# Mutations in a nanobody designed against a putative integron gene cassette protein

The target was a bacterial putative integron gene cassette protein.

Target sequence: MIFAVATDESTLFVFDSIAEAIAYCEGIDVENGGWIFWDDAGAALKAEVLTPAHHGRFAIGGGTYRLIQAPDKPSLVASIDRIRHIDSNPHFATLSAARDHLKNARKASQSGA

Starting nanobody (numbered sequentially, not by an antibody scheme): QLQLVESGGGLVQAGGSLRLSCTASGSARKMGWFRQGPGKEREFVAVIAIHTGSTYYVDSVKGRFTISRDNAKNTLYLQMNSLKSEDTAVYYCAANLPSERDFDYWGKGTRVTVSS

Folding the sequences together gives this model.
Amino acid sequence: MIFAVATDESTLFVFDSIAEAIAYCEGIDVENGGWIFWDDAGAALKAEVLTPAHHGRFAIGGGTYRLIQAPDKPSLVASIDRIRHIDSNPHFATLSAARDHLKNARKASQSGA
Amino acid sequence: QLQLVESGGGLVQAGGSLRLSCTASGSARKMGWFRQGPGKEREFVAVIAIHTGSTYYVDSVKGRFTISRDNAKNTLYLQMNSLKSEDTAVYYCAANLPSERDFDYWGKGTRVTVSS
């Protein structure tokens, strides 16, 4: 399970895997600082760019990256009170449920499943 | 099936301004504006990443056009200032969905004519 926040909207996304997170969060937006990531324990992740994104006259996008540990960055627990919305997902029905899960330092049962 | 409906096109004098709107029937990952001038290929104008708010423009419109979105209304805007005759085109709203890389959803377009 991967947590991601879209920085402008302040929406928490919950992905079942790293692959789903990377497929959703496009490299050009990640390189521009649009996404912040955490693992299932709320430990910070960062994007390591593998192929830089670009935009030109006829096309925008591209770019590939992987997620690696970022122990120097704040945990999700430290950030959770600034998050305003949660995207629909099978794990948490509400933002409050996600907050409770992270603050209890437990892997929550899937309360929204 | 995401549905996109443009409005706001019309006739305007060079140096004038126009605001285009596009209402979407649901959520998208990215939305944008493309245009096709007479006898030309359709070209990228501006794109916004819906959740992150990141914006991307073709160089010819930078500083003149502003893309924005109202997420509560699922509505995309293009504010076009300092219009030039070369901006004359049919403007299309376009969107892609999660897991898609290409813009697969298109409106019918709205015509913008800039008279000199």

Binding was never measured; all structures and outcomes below were computed predictions.

Step 1. Arg29His, in the binder's CDR1 loop, was combined with His51Gly in CDR2. Arg29 had formed a salt bridge with target Glu26 and a hydrogen bond to the backbone of target Ala23. His51 had rested against target Glu9 and Phe13 and hydrogen-bonded to Glu9 and Tyr24. Introducing the pair produced a large decline in predicted binding. The variant could not be placed reliably on the target, and this step did not separate the two mutations. The starting design remained the incumbent.

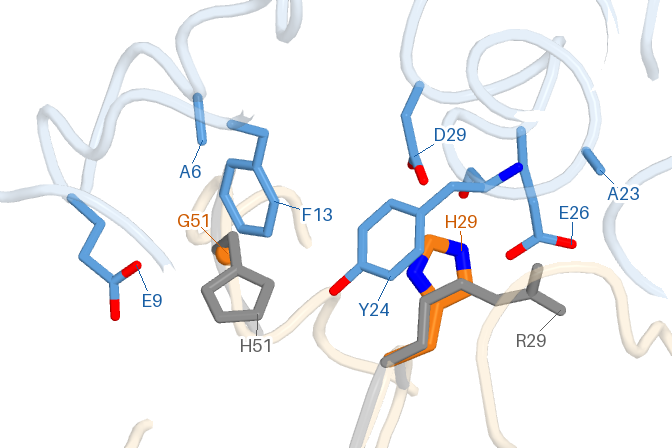
Arg29His and His51Gly laid onto the earlier pose near target Glu9, Phe13, Tyr24 and Glu26, with old side chains gray, new ones orange and target residues blue. Here and below, any dashes link polar atoms that lie close in one sampled model; the description keeps to bonds found in a majority of the models.

Step 2. His51Gly was made alone, removing the binder imidazole that lay among target Glu9, Phe13 and Tyr24. For this variant, the modelled interface bound far worse, and the incumbent was kept. No dependable binding geometry emerged. Glycine could in principle retain the main-chain hydrogen bond to Glu9, so the loss probably reflected the missing side-chain contacts, a more flexible loop, or both.

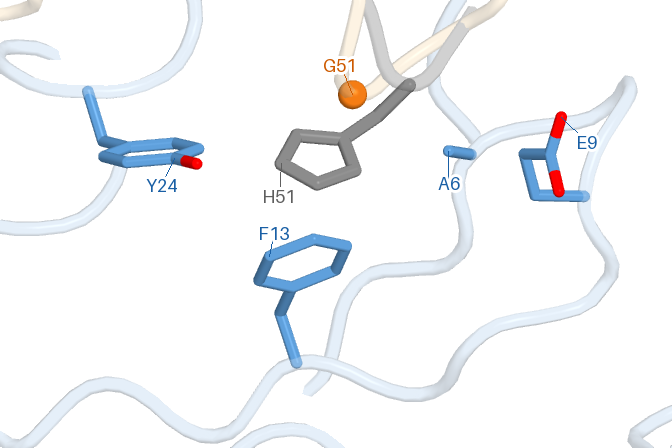
His51Gly with target Ala6, Glu9, Phe13 and Tyr24.

Step 3. Lys30Ala shortened a CDR1 side chain that had formed salt bridges with target Glu26 and Asp29. Predicted affinity turned out much lower, and the mutation was discarded. The binder's position on the target became uncertain. A methyl group was presumably too short to engage this acidic patch through either polar contacts or packing.

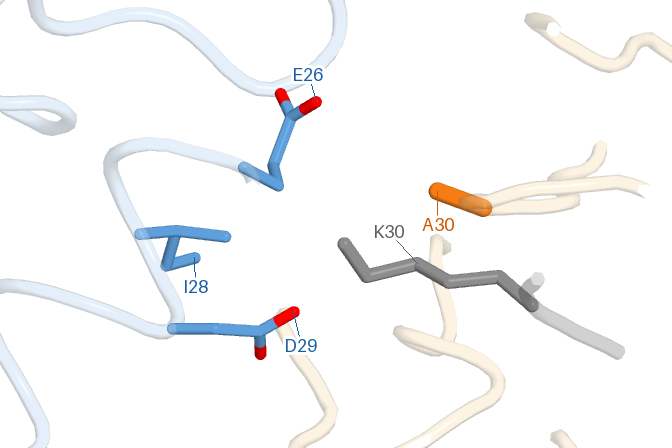
Lys30Ala with target Glu26, Ile28 and Asp29.

Step 4. His51Asn was paired with Pro98Phe in CDR3. Both original binder residues had touched target Tyr24, the histidine through a hydrogen bond and the proline through packing, and His51 had also engaged target Glu9 and Phe13. In short, the predicted result was far worse, and the incumbent stood. No credible complex was obtained. The smaller amide may have lost packing, or the bulky phenyl ring may have crowded Tyr24, but the effects could not be separated.

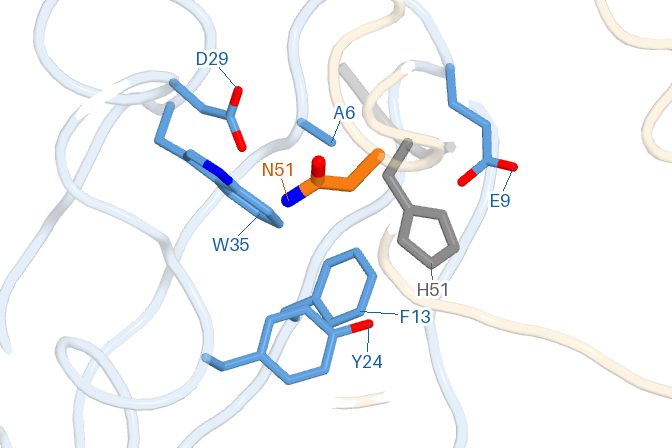
His51Asn laid onto the earlier pose near target Glu9, Phe13, Tyr24 and Trp35.

Step 5. Lys30Tyr was combined with Ser54Ile in CDR2. Binder Lys30 had paired with target Glu26 and Asp29, whereas Ser54 had only grazed target Asp29 and Asn32. So mutated, the binder was predicted to bind more strongly, and it became the incumbent. Tyr30 lay against target Glu26, Asp29 and Phe58 and hydrogen-bonded to Asp29, while Ile54 packed against Asp29 and Asn32. Binder Phe44 and Val47 gained contact with target Phe58, and Arg29 with target Tyr24; Phe44 and Tyr56 lost target Ile60, and Thr52 lost target Ala6. Broader packing apparently outweighed the lost salt bridges, although neither mutation could be credited alone.

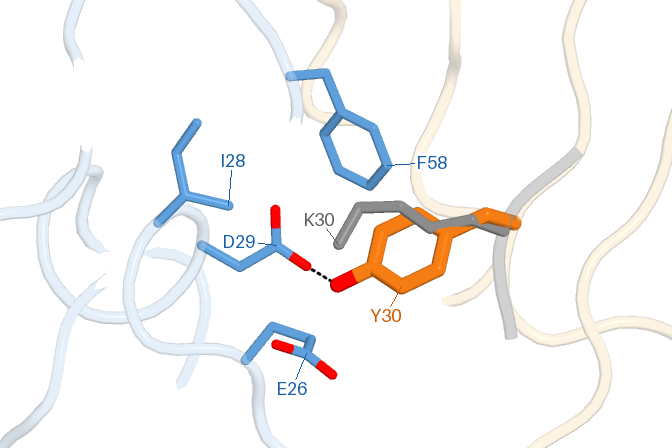
Lys30Tyr with target Glu26, Ile28, Asp29 and Phe58.

Step 6. The reversion Tyr30Lys was made together with His51Gly. Binder Tyr30 had contacted target Glu26, Asp29 and Phe58, and His51 in this incumbent had leaned on target Phe13 and Tyr24, with a hydrogen bond to the latter. The variant was expected to bind much more weakly than the incumbent and was dropped. Its orientation on the target was unresolved. Given step 2, the glycine alone might have accounted for the decline.

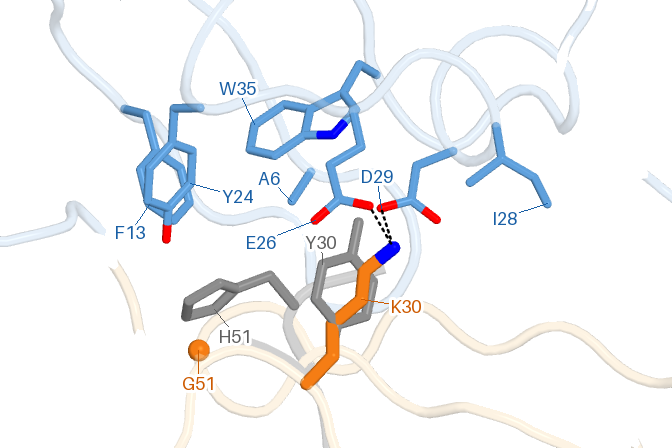
Tyr30Lys and His51Gly near target Phe13, Tyr24, Glu26 and Asp29.

Step 7. Arg29Ser replaced a binder residue that had packed against target Tyr24 and Glu26, formed a salt bridge with Glu26 and hydrogen-bonded to the backbone of Ala23 and Tyr24. Introducing serine brought a steep decline in predicted binding, so arginine was retained. The complex was too uncertain for contacts to be assigned. Serine can form hydrogen bonds, but it probably lacked the reach and surface needed to cover this stretch of the target.

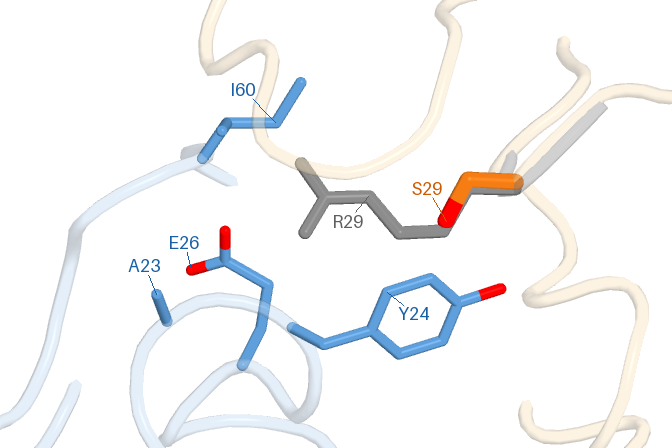
Arg29Ser laid onto the earlier pose beside target Ala23, Tyr24, Glu26 and Ile60.

Step 8. Thr52Val exchanged a hydroxyl for a methyl group on a CDR2 residue that had sat against target Gly34 and Trp35. For this variant, the modelled interface bound better, and the mutation was carried forward. Val52 kept those contacts and added target Ala6 and Asp29, while binder Tyr56 gained a hydrogen bond to the backbone of target Ile28. The threonine had made no hydrogen bond to the target, so a nonpolar residue of similar shape was probably easier to bury beside alanine and tryptophan.

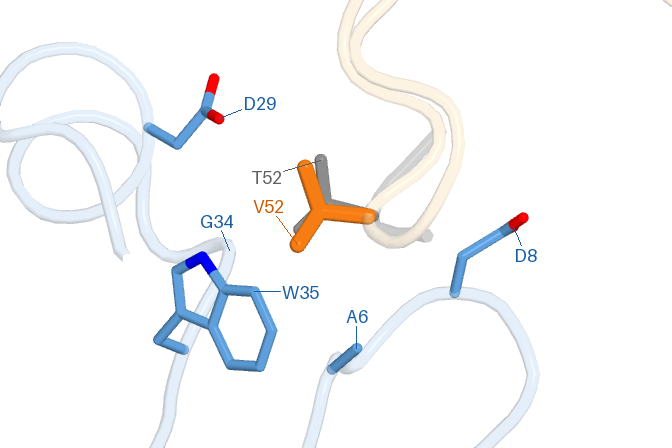
Thr52Val with target Ala6, Asp29, Gly34 and Trp35.

Step 9. Ala49Asp altered a binder residue near the start of CDR2 that had made only marginal contact with target Asp29. Computed affinity proved far lower, and alanine was kept. Asp49 pressed against Asp29, bringing two negative charges together. Binder Arg29 and Tyr56 lost their hydrogen bonds to the backbone of target Ala23 and Ile28, respectively, and His51 left target Phe13. Repulsion between the carboxylates was the likely cause of this wider disturbance.

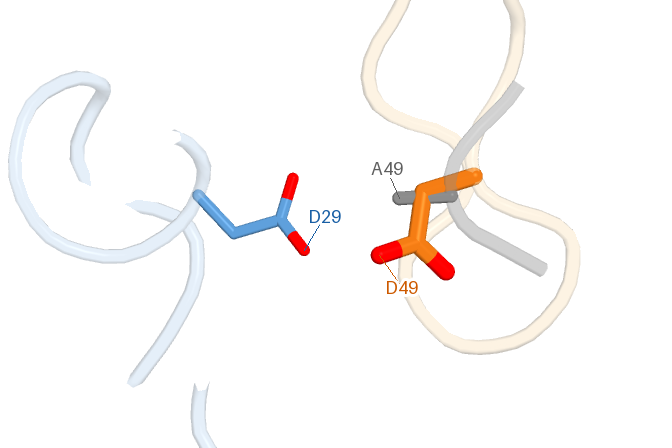
Ala49Asp beside target Asp29.

Step 10. Tyr30Lys and His51Gly were applied again, now to the incumbent carrying Val52. Binder Tyr30 had covered target Glu26, Asp29, Phe58 and Ile60, and His51 had contacted target Phe13 and Tyr24. Put briefly, the prediction was far worse, and the incumbent was unchanged. As in step 6, no well-defined complex formed, suggesting that the added packing at position 52 could not compensate for removing both rings.

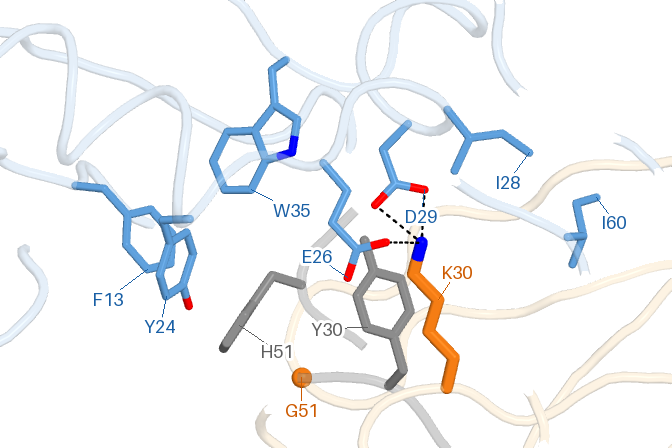
Tyr30Lys and His51Gly near target Phe13, Tyr24, Glu26, Asp29 and Ile60.

Step 11. Pro98Arg replaced the CDR3 proline that had rested on target Tyr24. With this mutation, the binder was predicted to bind less strongly, and proline was retained. Arg98 found no lasting partner on the target, and binder Arg29 lost both its packing against target Glu26 and its hydrogen bond to the Ala23 backbone. The compact proline probably supplied local packing and loop rigidity that a flexible cation could not, even against an acidic target.

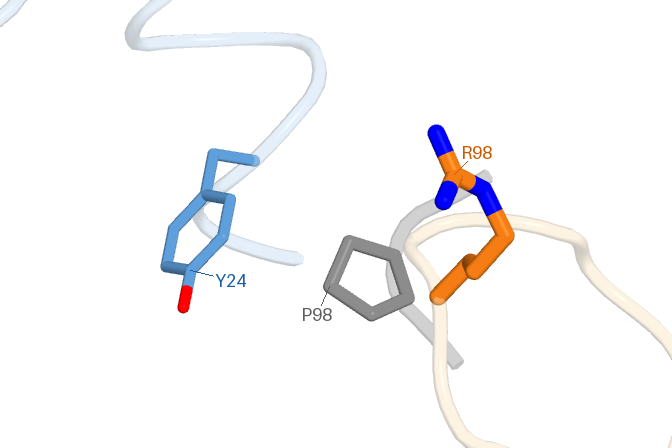
Pro98Arg beside target Tyr24.

Step 12. Tyr56Phe, just beyond CDR2, was combined with Arg101Lys in CDR3. Binder Tyr56 had packed against target Ile28 and Phe58 and hydrogen-bonded to Asp29 and the Ile28 backbone; Arg101 had merely brushed target Ile60. Weaker binding than the incumbent's was expected, and the pair was set aside. Phe56 kept the packing without the hydrogen bonds, and Lys101 stayed peripheral. Binder Phe44 lost target Phe58, although Asn71 gained a hydrogen bond to target Glu9. The missing hydroxyl was the more plausible cause, but it was not tested alone.

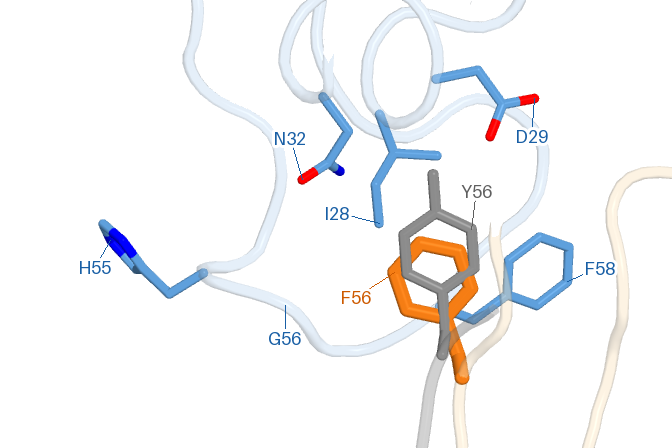
Tyr56Phe with target Ile28, Asp29, Asn32 and Phe58.

Step 13. Arg29Tyr replaced the CDR1 arginine that had formed a salt bridge with target Glu26, packed against Tyr24 and bonded to the backbone of Ala23 and Tyr24. Introducing tyrosine gave an improvement in predicted binding, and the variant became the incumbent. Tyr29 lay against target Tyr24, Glu26, Asp29 and Trp35, with hydrogen bonds to Asp29, Trp35 and the Glu26 backbone. Binder His51 exchanged its Tyr24 contacts for packing and hydrogen bonds with target Glu9, including one between the backbones. Taken with Arg29Ser, this suggested that position 29 depended more on size and hydrogen-bonding reach than on positive charge.

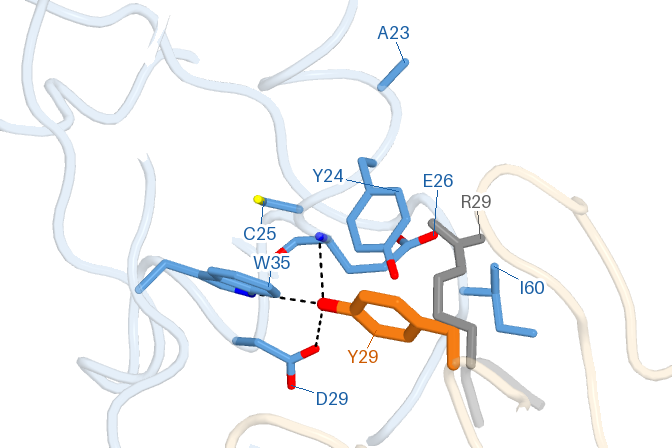
Arg29Tyr with target Ala23, Tyr24, Glu26, Asp29 and Trp35.

Step 14. Asp102Phe changed a CDR3 residue that had scarcely reached target Ile60. For this variant, the modelled interface bound about as well as before, and the incumbent was kept. Phe102 likewise made only glancing contact with Ile60. The position was presumably too peripheral for either the lost charge or the added ring to matter.

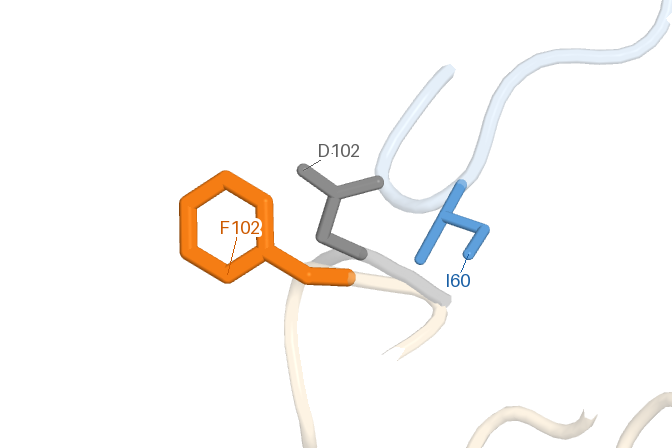
Asp102Phe beside target Ile60.

Step 15. His51Asn was made alone, at the binder residue that had packed against target Glu9 and Phe13 and hydrogen-bonded to Glu9. Predicted affinity came out lower, and histidine was retained. Asn51 still touched Phe13 and formed a hydrogen bond to target Tyr24, but the Glu9 contacts disappeared, as did the bond from binder Asn71 to Glu9. The amide seemed to replace the imidazole only in part, consistent with a milder decline than glycine had caused in the starting design.

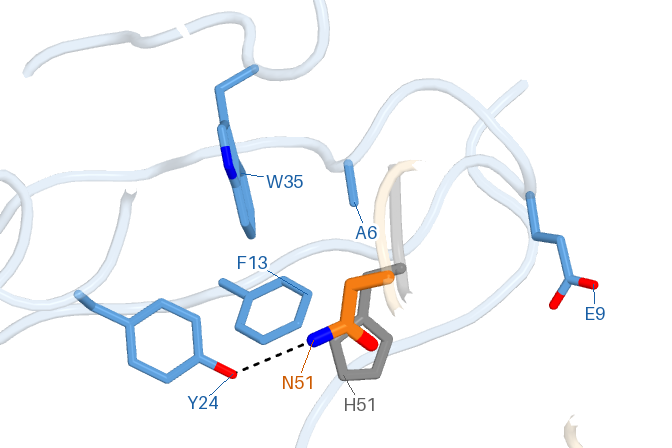
His51Asn with target Glu9, Phe13, Tyr24 and Trp35.

Step 16. Tyr30Gly removed the CDR1 side chain that had spanned target Glu26, Asp29, Phe58 and Ile60 and hydrogen-bonded to Asp29. So altered, the binder was predicted to bind far less strongly, and the mutation was rejected. No trustworthy docked arrangement remained. Together with Lys30Ala, this implied that position 30 needed a side chain long enough to reach the acidic patch; glycine may also have loosened the loop.

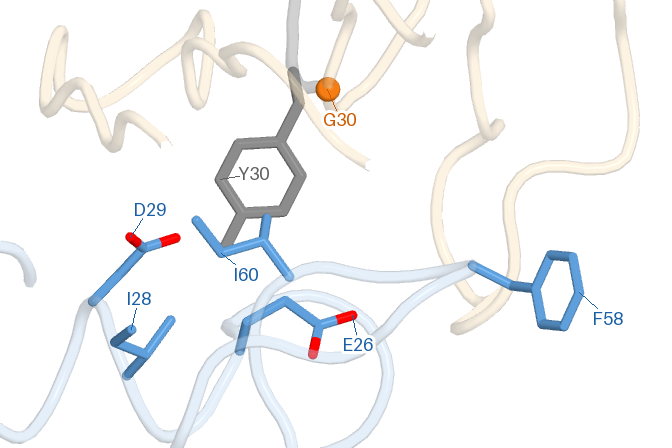
Tyr30Gly with target Glu26, Asp29, Phe58 and Ile60.

The best design was the incumbent from step 13, which carried Arg29Tyr, Lys30Tyr, Thr52Val and Ser54Ile. Its interface was modelled with confidence, and it was predicted to bind far better than the starting design.

Final sequence: QLQLVESGGGLVQAGGSLRLSCTASGSAYYMGWFRQGPGKEREFVAVIAIHVGITYYVDSVKGRFTISRDNAKNTLYLQMNSLKSEDTAVYYCAANLPSERDFDYWGKGTRVTVSS

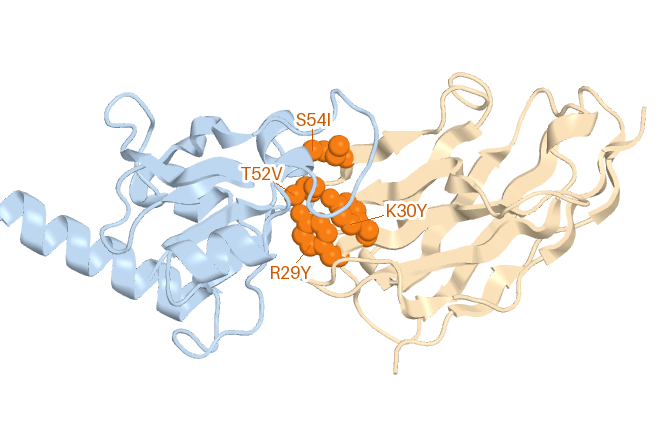
The whole final complex, with the target pale blue, the binder pale orange and side chains that differ from the start as orange spheres.

Overall, the predictions favored a binder that surrounded target Glu26 and Asp29 with large side chains able both to pack and to donate hydrogen bonds. Tyrosine served best at binder positions 29 and 30 and appeared preferable at 56, although its advantage over Lys30 and Phe56 was seen only in paired mutations. In CDR2, the models favored histidine at 51 against target Glu9 and Phe13, valine at 52 against target Ala6, Gly34 and Trp35, and possibly isoleucine at 54. Proline at 98 suited target Tyr24, while binder Phe44, Val47 and Phe103, which were never varied, supplied nonpolar contacts around target Phe58 and Ile60. The predictions disfavored small residues at 29, 30 or 51, a negative charge at 49 beside target Asp29, and arginine at 98, and they showed no benefit from an aromatic ring at the peripheral position 102.